# Fitting a minibinder to an NlpC/P60 domain

How does a small helical protein grip a surface where acidic, basic and greasy side chains lie close together? Covering a nonpolar patch is favorable, but taking a neighboring charge out of water is costly unless it finds a partner. That is the problem posed by this site, built from loops and strands, on an NlpC/P60 domain-containing protein from Gammaproteobacteria.

The target sequence: MNLGKYTGRPYTGERYCRVLVADVLADCGIAFPATDDPGEAAGWERVEWPGEGDVVVFNIAGRPGHVGVCDGRGGFLHCEEGRSSVIERLSSPLWGSRIEGYYRCMR

The starting minibinder, 92 residues long: MTIRESVQNVLQAVIRDTMTPEEVQAEMERIAEQMEADPAAAYPYRFRFEPIAEVLGMVAKKEEKGEPDAAALREGMKEVIRDFMEAAGLEV

Predicted starting complex, target first:
């Protein structure tokens, strides 16, 4: 999975962080559930370690509010309001301290 | 004081350790109110300022509890803050 081709996209519309994740997953034949709790969706499970194609969920002000796609190498693709899409590090102090969890589509 | 000047001053204080974590938290809350009152002036700063404030608050709580990674997280946040200030045209 080459997440680099999804970088540089401007944030547009409502909840674009989710739209971006949905687009990436759809290209892999995976439907991203519309819930704020992906672990409750059929076919999705919370996982302890992020792998390629997993969804990372971040807490914003203490509640799940931001999402990205893991590259399996310690990075995640996401798009933050006011910015363009980018791959950042899960170990970043800005993001790593706010990870709610990782979620994987199980076939 | 403008939003720009206030953001610059508080972030400099974080980098330079010239305010306590409690003073930083209070000043960042005041700036957040300033941003709500003037969204247009806030726009260049607010989307990164808010998460920085949140994480600095979490780091301060970790320091208060004596968690061993807290100092490293604070130093890492200084790098995040420097990068933001440069991108926003603020004096570091």
């Amino acid at each position: 999975m080459n997440l680099g081709k999804y970088t540089g996209r401007p944030y547009t519309g409502e909840r674009y962080c989710r739209v971006l994740v949905a687009d990436v997953l759809a290209d892999c034949g995976i439907a991203f559930p519309a819930t704020d709790d992906p672990g409750e969706a059929a076919g999705w499970e919370r996982v302890e370690w992020p792998g390629e194609g997993d969804v990372v969920v971040f807490n914003i002000a203490g509640r799940p509010g931001h999402v990205g796609v893991c590259d399996g190498r310690g990075g995640f693709l996401h798009c933050e309001e006011g910015r363009s899409s980018v791959i950042e590090r899960l170990s970043s102090p800005l993001w790593g301290s706010r990870i709610e969890g990782y979620y994987r589509c199980m076939r | 004081m403008t939003i720009r000047e206030s953001v610059q001053n508080v972030l400099q204080a974080v980098i330079r350790d010239t305010m306590t974590p409690e003073e930083v938290q209070a000043e960042m809350e005041r700036i957040a109110e300033q941003m709500e009152a003037d969204p247009a002036a806030a726009y260049p700063y607010r989307f990164r300022f808010e998460p920085i404030a949140e994480v600095l608050g979490m780091v301060a709580k970790k320091e208060e509890k004596g968690e061993p990674d807290a100092a490293a997280l604070r130093e890492g946040m200084k790098e995040v803050i420097r990068d933001f200030m440069e991108a926003a045209g603020l004096e570091v």

Every structure and binding outcome here is predicted; none is measured. A script picks the edits, and each candidate is made from, and compared with, the best design so far. Residues belong to the binder unless marked as the target's.

## 1. I52→F and M77→V

With I52→F and M77→V, is predicted binding tightened or loosened? Greatly loosened, by the look of it, so the starting design stays. In helix 4, I52 only grazes target L94, while M77 in helix 5 rests on target P93 and L94. The candidate has no reliable docking position. A bulkier ring and a shorter, branched side chain may together spoil the fit around this nonpolar patch.

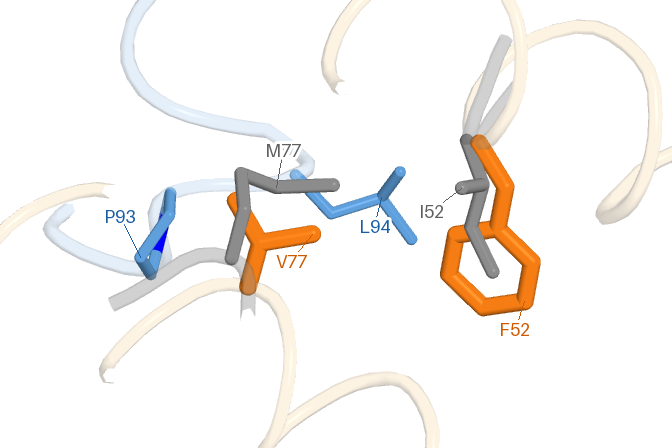
M77→V and I52→F near target P93 and L94, with old side chains gray, new ones orange and target residues blue. In every panel, a dashed line is a polar contact in that particular model; the text counts only contacts that most of the models share.

## 2. M28→Y and E33→A

Does the M28→Y, E33→A variant hold on to the target more tightly? Seemingly not; its modelled grip stays similar. Both positions lie in helix 2 and make no lasting contact with the target before or after. Neither edit is kept.

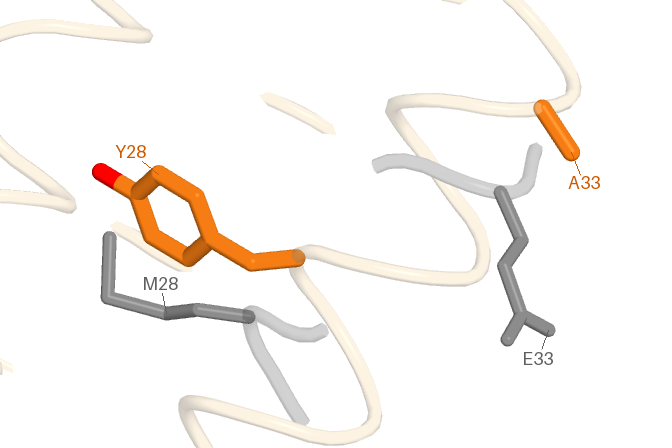
M28→Y and E33→A, with no target residue near enough to draw.

## 3. F47→R, V55→S and G76→I

Do F47→R, V55→S and G76→I push computed affinity up or down? Far down, and all are dropped. In helix 4, F47 lies against target E81 and G82, and V55 against target L94 and R98; G76 in helix 5 skims target P93. No convincing complex remains. Lost nonpolar packing or crowding at position 76 could be responsible.

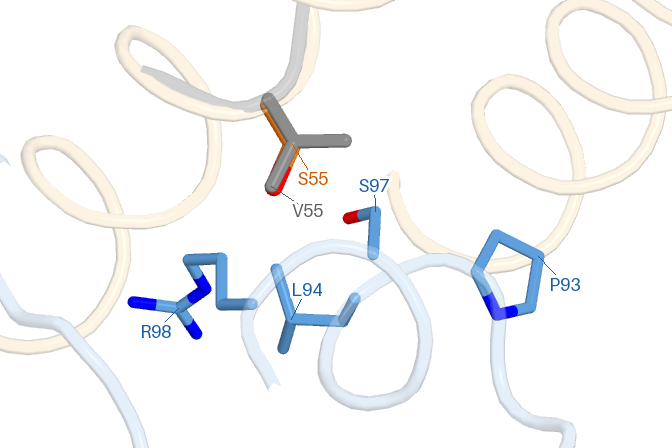
V55→S, overlaid on the earlier design's pose, with target P93, L94, S97 and R98.

## 4. A87→E

Does A87→E impair binding to the target? No, it improves predicted binding. A87 in helix 5 has no steady partner, whereas glutamate forms a salt bridge with target R83. The longer, negative side chain probably helps by reaching a positive charge that alanine cannot use. This becomes the best design so far.

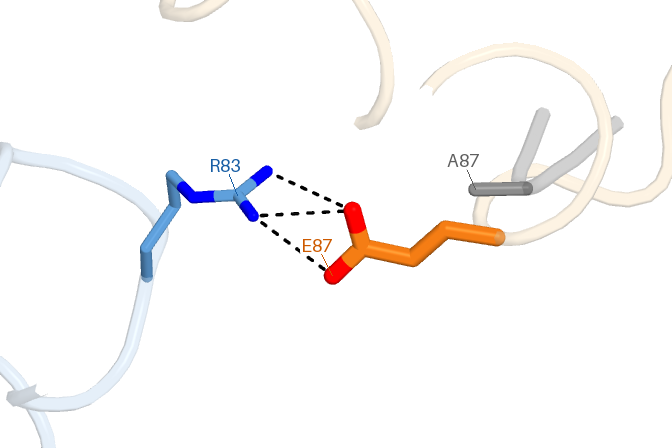
A87→E with target R83.

## 5. V55→L, M77→L and D83→I

With V55→L, M77→L and D83→I, is modelled binding tightened or loosened? Much loosened, it appears, and the candidate is set aside. V55 and M77 both touch target L94 beforehand, while D83 in helix 5 has no regular contact. Afterwards the binder cannot be placed with confidence. The edits at 55 and 77 preserve greasiness but alter shape, though no single edit can be blamed.

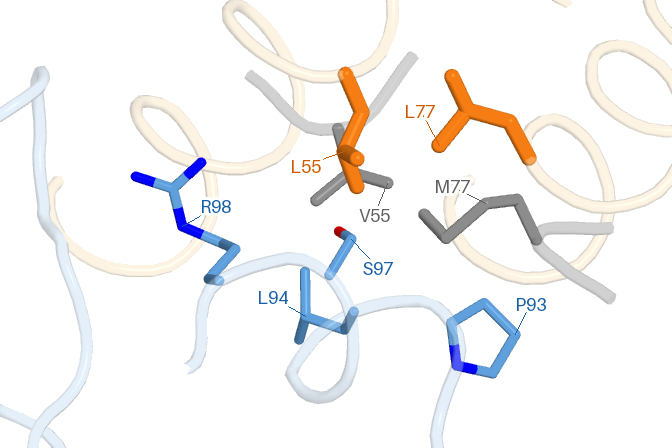
V55→L and M77→L with target P93, L94, S97 and R98.

## 6. I52→L and M58→R

Does the I52→L, M58→R variant hold the target more tightly? Seemingly not; its predicted grip loosens sharply, and it is discarded. I52 is marginal to the interface, but M58 in helix 4 leans on target S97 and R98. An arginine there might repel target R98, although the new arrangement is too uncertain to show this.

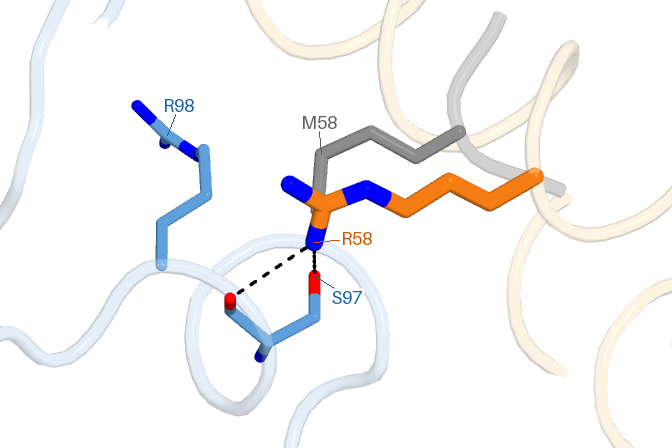
M58→R with target S97 and R98.

## 7. F47→I, R48→K and V55→E

In your opinion, do F47→I, R48→K and V55→E push expected affinity up or down? Steeply down, so none is kept. R48 in helix 4 forms salt bridges with target E80 and E88 and presses against target R83 and L94. Lysine keeps the charge but lacks arginine's broad hydrogen-bonding group. The other edits remove an aromatic ring and put a charge beside greasy target L94. Any of these could explain why no dependable binding mode emerges.

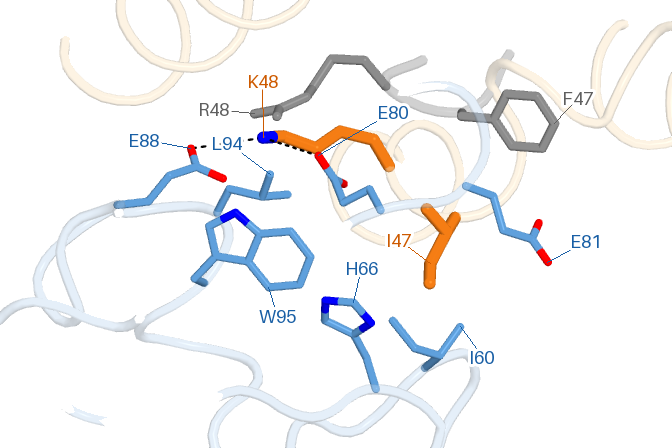
R48→K and F47→I with target I60, H66, E80, E81, E88, L94 and W95.

## 8. E87→D

Does E87→D impair binding? Yes, computed binding is impaired, and E87 stays. Both acids form a salt bridge with target R83, so the contacts alone do not explain the difference. Aspartate is one methylene shorter and may meet the arginine with poorer geometry.

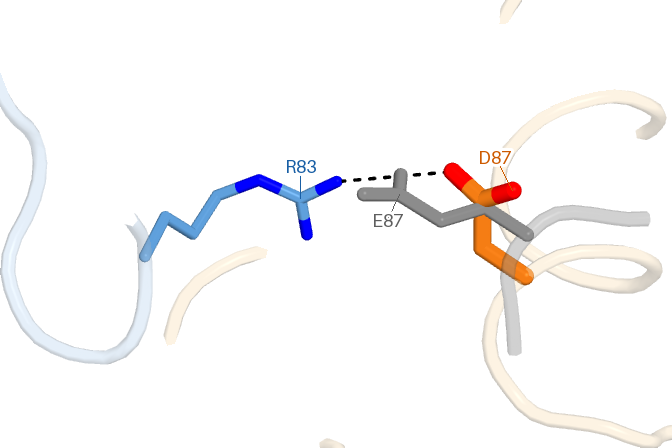
E87→D with target R83.

## 9. R46→K, F47→Y and M77→W

With R46→K, F47→Y and M77→W, is predicted binding tightened or loosened? Loosened a great deal, so the edits are dropped. R46 in helix 4 has no steady partner in the best design so far. Tyrosine adds a hydroxyl to the ring beside target E81 and G82, and tryptophan adds bulk beside target P93 and L94. Crowding is plausible, but there is no trustworthy complex to inspect.

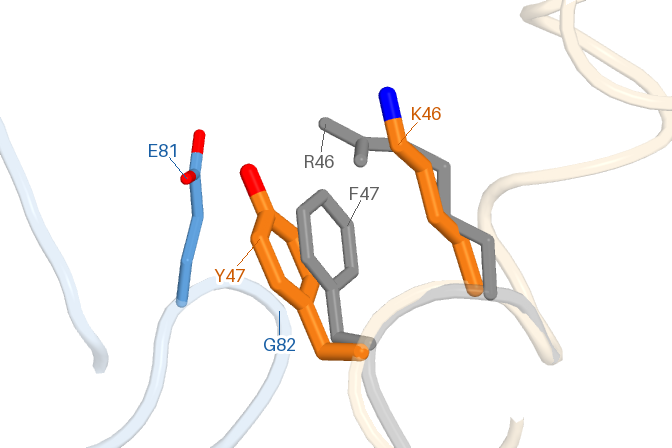
F47→Y and R46→K, overlaid on the earlier design's pose, with target E81 and G82.

## 10. A71→P

Does the A71→P variant hold on more tightly? Seemingly not; its computed grip is much the same. Neither side chain at this helix 5 position engages the target. Proline often disrupts helices, yet appears tolerated here. The edit is not carried forward.

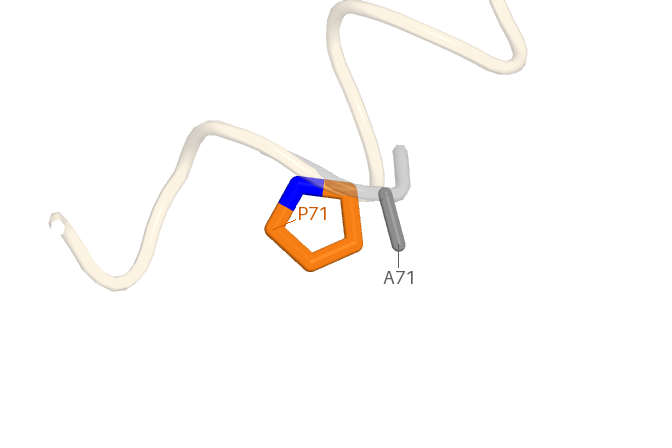
A71→P, with no target residue close enough to show.

## 11. R48→N

Would you say R48→N pushes modelled affinity up or down? Far down, and R48 is retained. Short, neutral asparagine cannot reproduce the salt bridges to target E80 and E88, and the binder loses its well-defined placement. As a lone edit, this suggests that R48 is an anchor whose pairing and packing outweigh the nearby like charge of target R83.

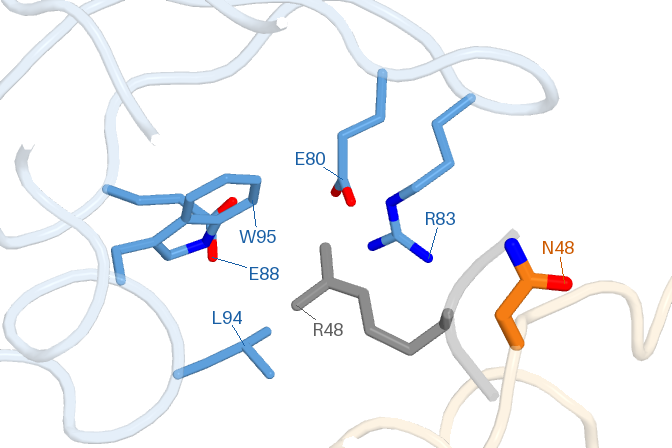
R48→N, overlaid on the earlier design's pose, with target E80, R83, E88, L94 and W95.

## 12. P51→S, A53→R and M77→L

Do P51→S, A53→R and M77→L impair binding? No, they greatly improve predicted binding, and all three are carried forward. In helix 4, P51 only brushes target E80, L94 and R98, whereas serine settles against target L94 and hydrogen-bonds to target R98. Position 53, in the same helix, stays out of contact. L77 keeps methionine's contact with target L94 but not with target P93.

Other contacts shift too. Y43 in helix 3 now meets target E81, R46 forms a salt bridge with that same glutamate, and F47 gains target I60 while leaving target G82. M58 loses target S97. Removing proline may let helix 4 seat itself better, but the edits' separate contributions are unknown.

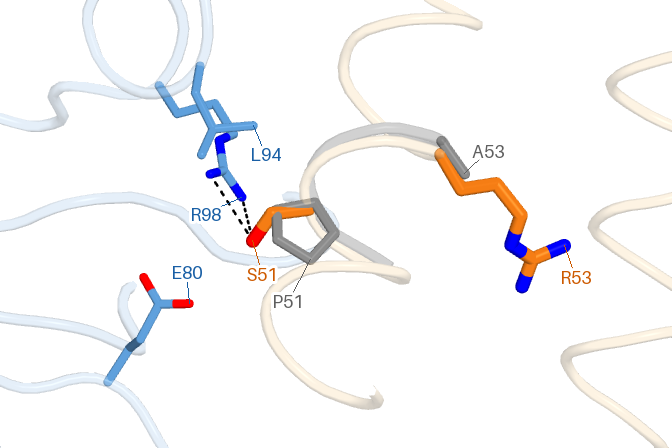
P51→S and A53→R with target E80, L94 and R98.

## 13. T18→S and F47→R

With T18→S and F47→R, is computed binding tightened or loosened? Loosened, by the look of it, and neither is kept. Loop position 18 makes no steady contact either way. F47 by now nestles against target I60, E80, E81 and W95. Arginine keeps the glutamate contacts and adds a salt bridge to target E81, but gives up target I60 and W95. The ring's nonpolar packing seems worth more than the new charge pair.

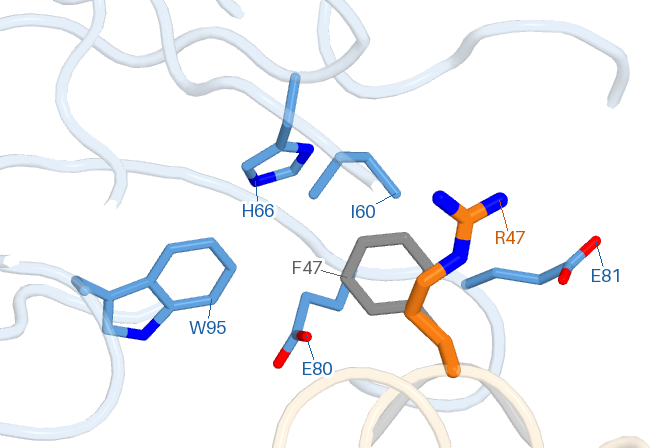
F47→R with target I60, H66, E80, E81 and W95.

## 14. Q12→R, Y43→N and F47→Q

Does the Q12→R, Y43→N, F47→Q variant hold on more tightly? Seemingly not; its modelled grip is far looser, and it is set aside. Position 12 in helix 1 remains off the interface. N43 loses tyrosine's contacts with target E81 and G82, and Q47 retains only target E81. V80 in helix 5 picks up target P93, apparently too little to offset the loss of both rings.

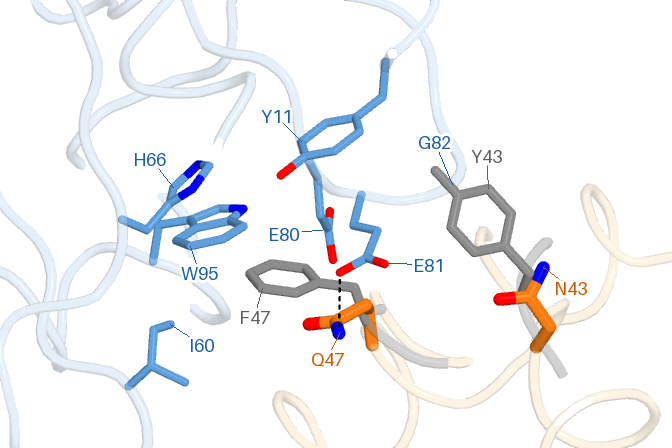
F47→Q and Y43→N with target Y11, I60, H66, E80, E81, G82 and W95.

## 15. T20→S and V59→I

Do you think T20→S and V59→I push predicted affinity up or down? Up, making this the best design so far. Neither loop position 20 nor position 59 in helix 4 touches the target consistently, before or after, so the contacts do not explain the gain. An effect on the binder's own fold is possible.

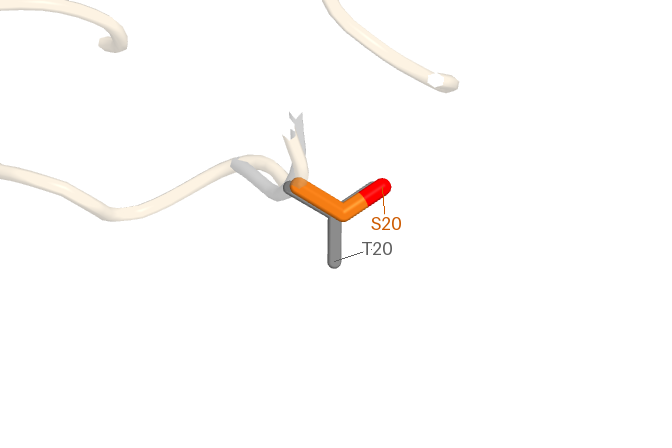
T20→S, with no target residue within drawing range.

## 16. R46→H, R48→N and E54→L

Do R46→H, R48→N and E54→L impair binding? Yes, computed binding is severely impaired, and all are dropped. R46 pairs with target E81, while E54 in helix 4 pairs with target R98 and hydrogen-bonds to the backbone of target A61. The candidate finds no credible placement. R48→N is already very damaging alone, so the cost of the other edits is unclear.

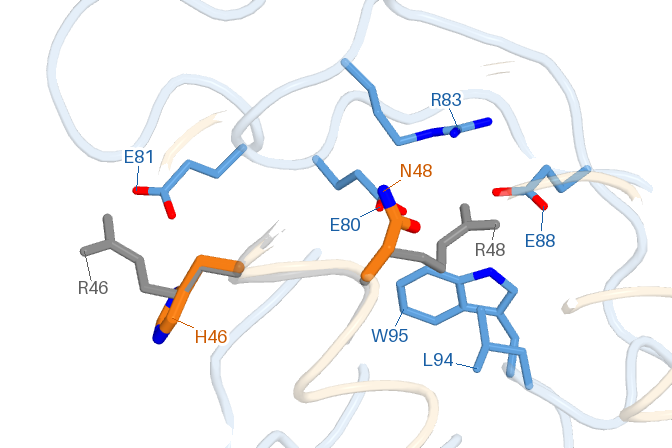
R48→N and R46→H, overlaid on the earlier design's pose, with target E80, E81, R83, E88, L94 and W95.

## 17. Y43→A, R48→G and V80→K

With Y43→A, R48→G and V80→K, is modelled binding tightened or loosened? Greatly loosened, it seems, so none is kept. The edits remove the ring lying on target E81 and G82, strip out the arginine bridging target E80 and E88, and put a charge where valine touches target L94. Docking becomes uncertain, and losing R48 may be enough to account for that.

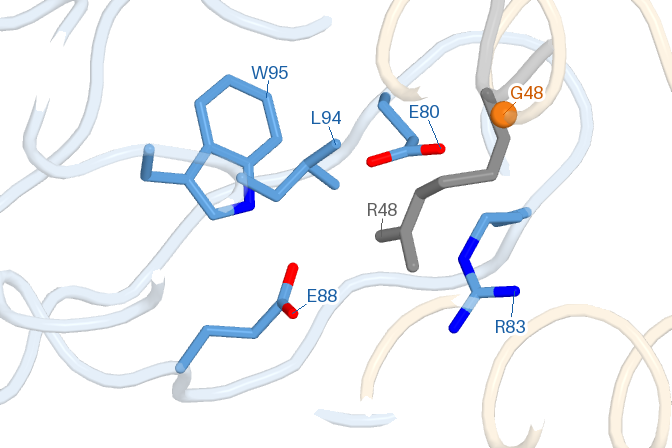
R48→G, overlaid on the earlier design's pose, with target E80, R83, E88, L94 and W95.

## 18. Y43→K, S51→D and D83→E

Does the Y43→K, S51→D, D83→E variant hold on more tightly? Seemingly not; its predicted grip loosens drastically, and it is discarded. D51 still touches target L94 and forms a salt bridge with target R98, but sits near negatively charged target E80. K43 loses tyrosine's packing, R46 loses its bridge to target E81, and position 83 stays out of contact. Repulsion and lost contacts may together outweigh the new pairing.

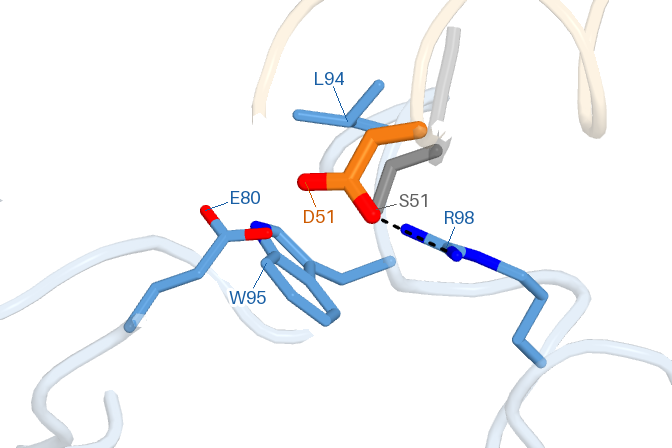
S51→D with target E80, L94, W95 and R98.

## 19. R48→N, S51→R and V55→L

In your view, do R48→N, S51→R and V55→L push expected affinity up or down? Far down, and none is carried forward. Larger side chains replace S51 and V55 beside target L94 and R98, and no clear bound arrangement results. Crowding or repulsion may contribute, but R48→N, which removes the charge paired with target E80 and E88, could suffice.

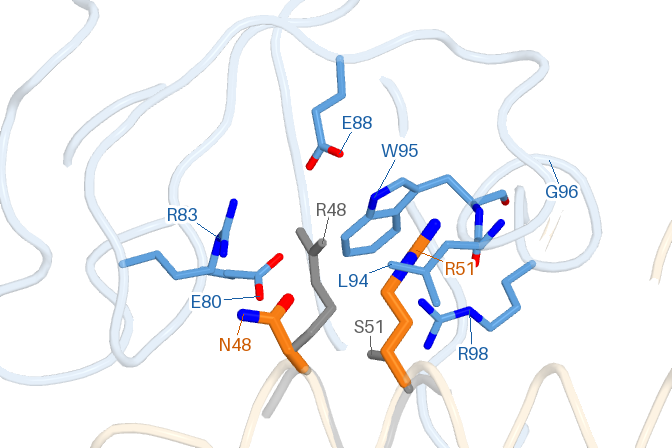
R48→N and S51→R, overlaid on the earlier design's pose, with target residues including E80, R83, E88, L94 and R98.

## What this target wants from a binder

The best design overall is candidate 15, predicted to bind far better than the start, with a confidently modelled interface. It carries T20→S, P51→S, A53→R, V59→I, M77→L and A87→E.

Its sequence: MTIRESVQNVLQAVIRDTMSPEEVQAEMERIAEQMEADPAAAYPYRFRFESIREVLGMIAKKEEKGEPDAAALREGLKEVIRDFMEEAGLEV

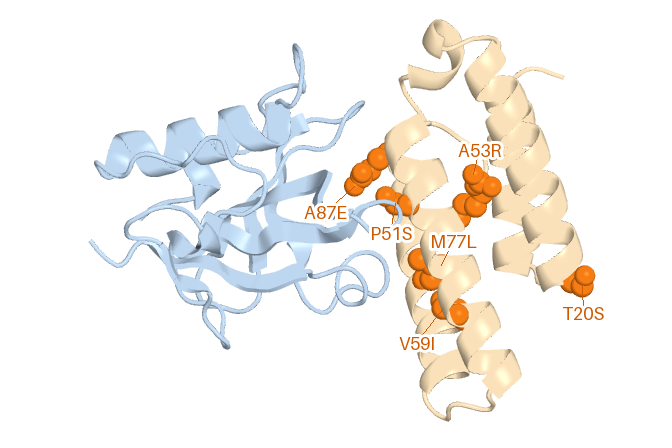
The whole final complex, with the target pale blue, the binder pale orange and side chains that differ from the start as orange spheres.

The predictions favor an interface carried by helix 4, with long charged side chains reaching opposite charges. The clearest evidence is for R48, facing target E80 and E88, and for E87 in helix 5, which outperforms both alanine and aspartate opposite target R83. R46 with target E81 and E54 with target R98 fit the pattern, though neither is tested alone.

They also favor aromatic rings at 43 and 47, with Y43 over target E81 and G82, and F47 against target I60, H66, E80, E81 and W95. Nonpolar V55, L77 and V80 gather around target L94, and M58 lies along target R98. At 51, the favored designs have a small, neutral serine that hydrogen-bonds to target R98. These preferences rest on edits made in groups.

The predictions argue against swapping R48 for a short neutral residue or shortening E87 and, less directly, against replacing the rings with polar side chains or adding charges around target L94 and R98. They favor a new salt bridge where it leaves existing packing intact and brings no like charges together.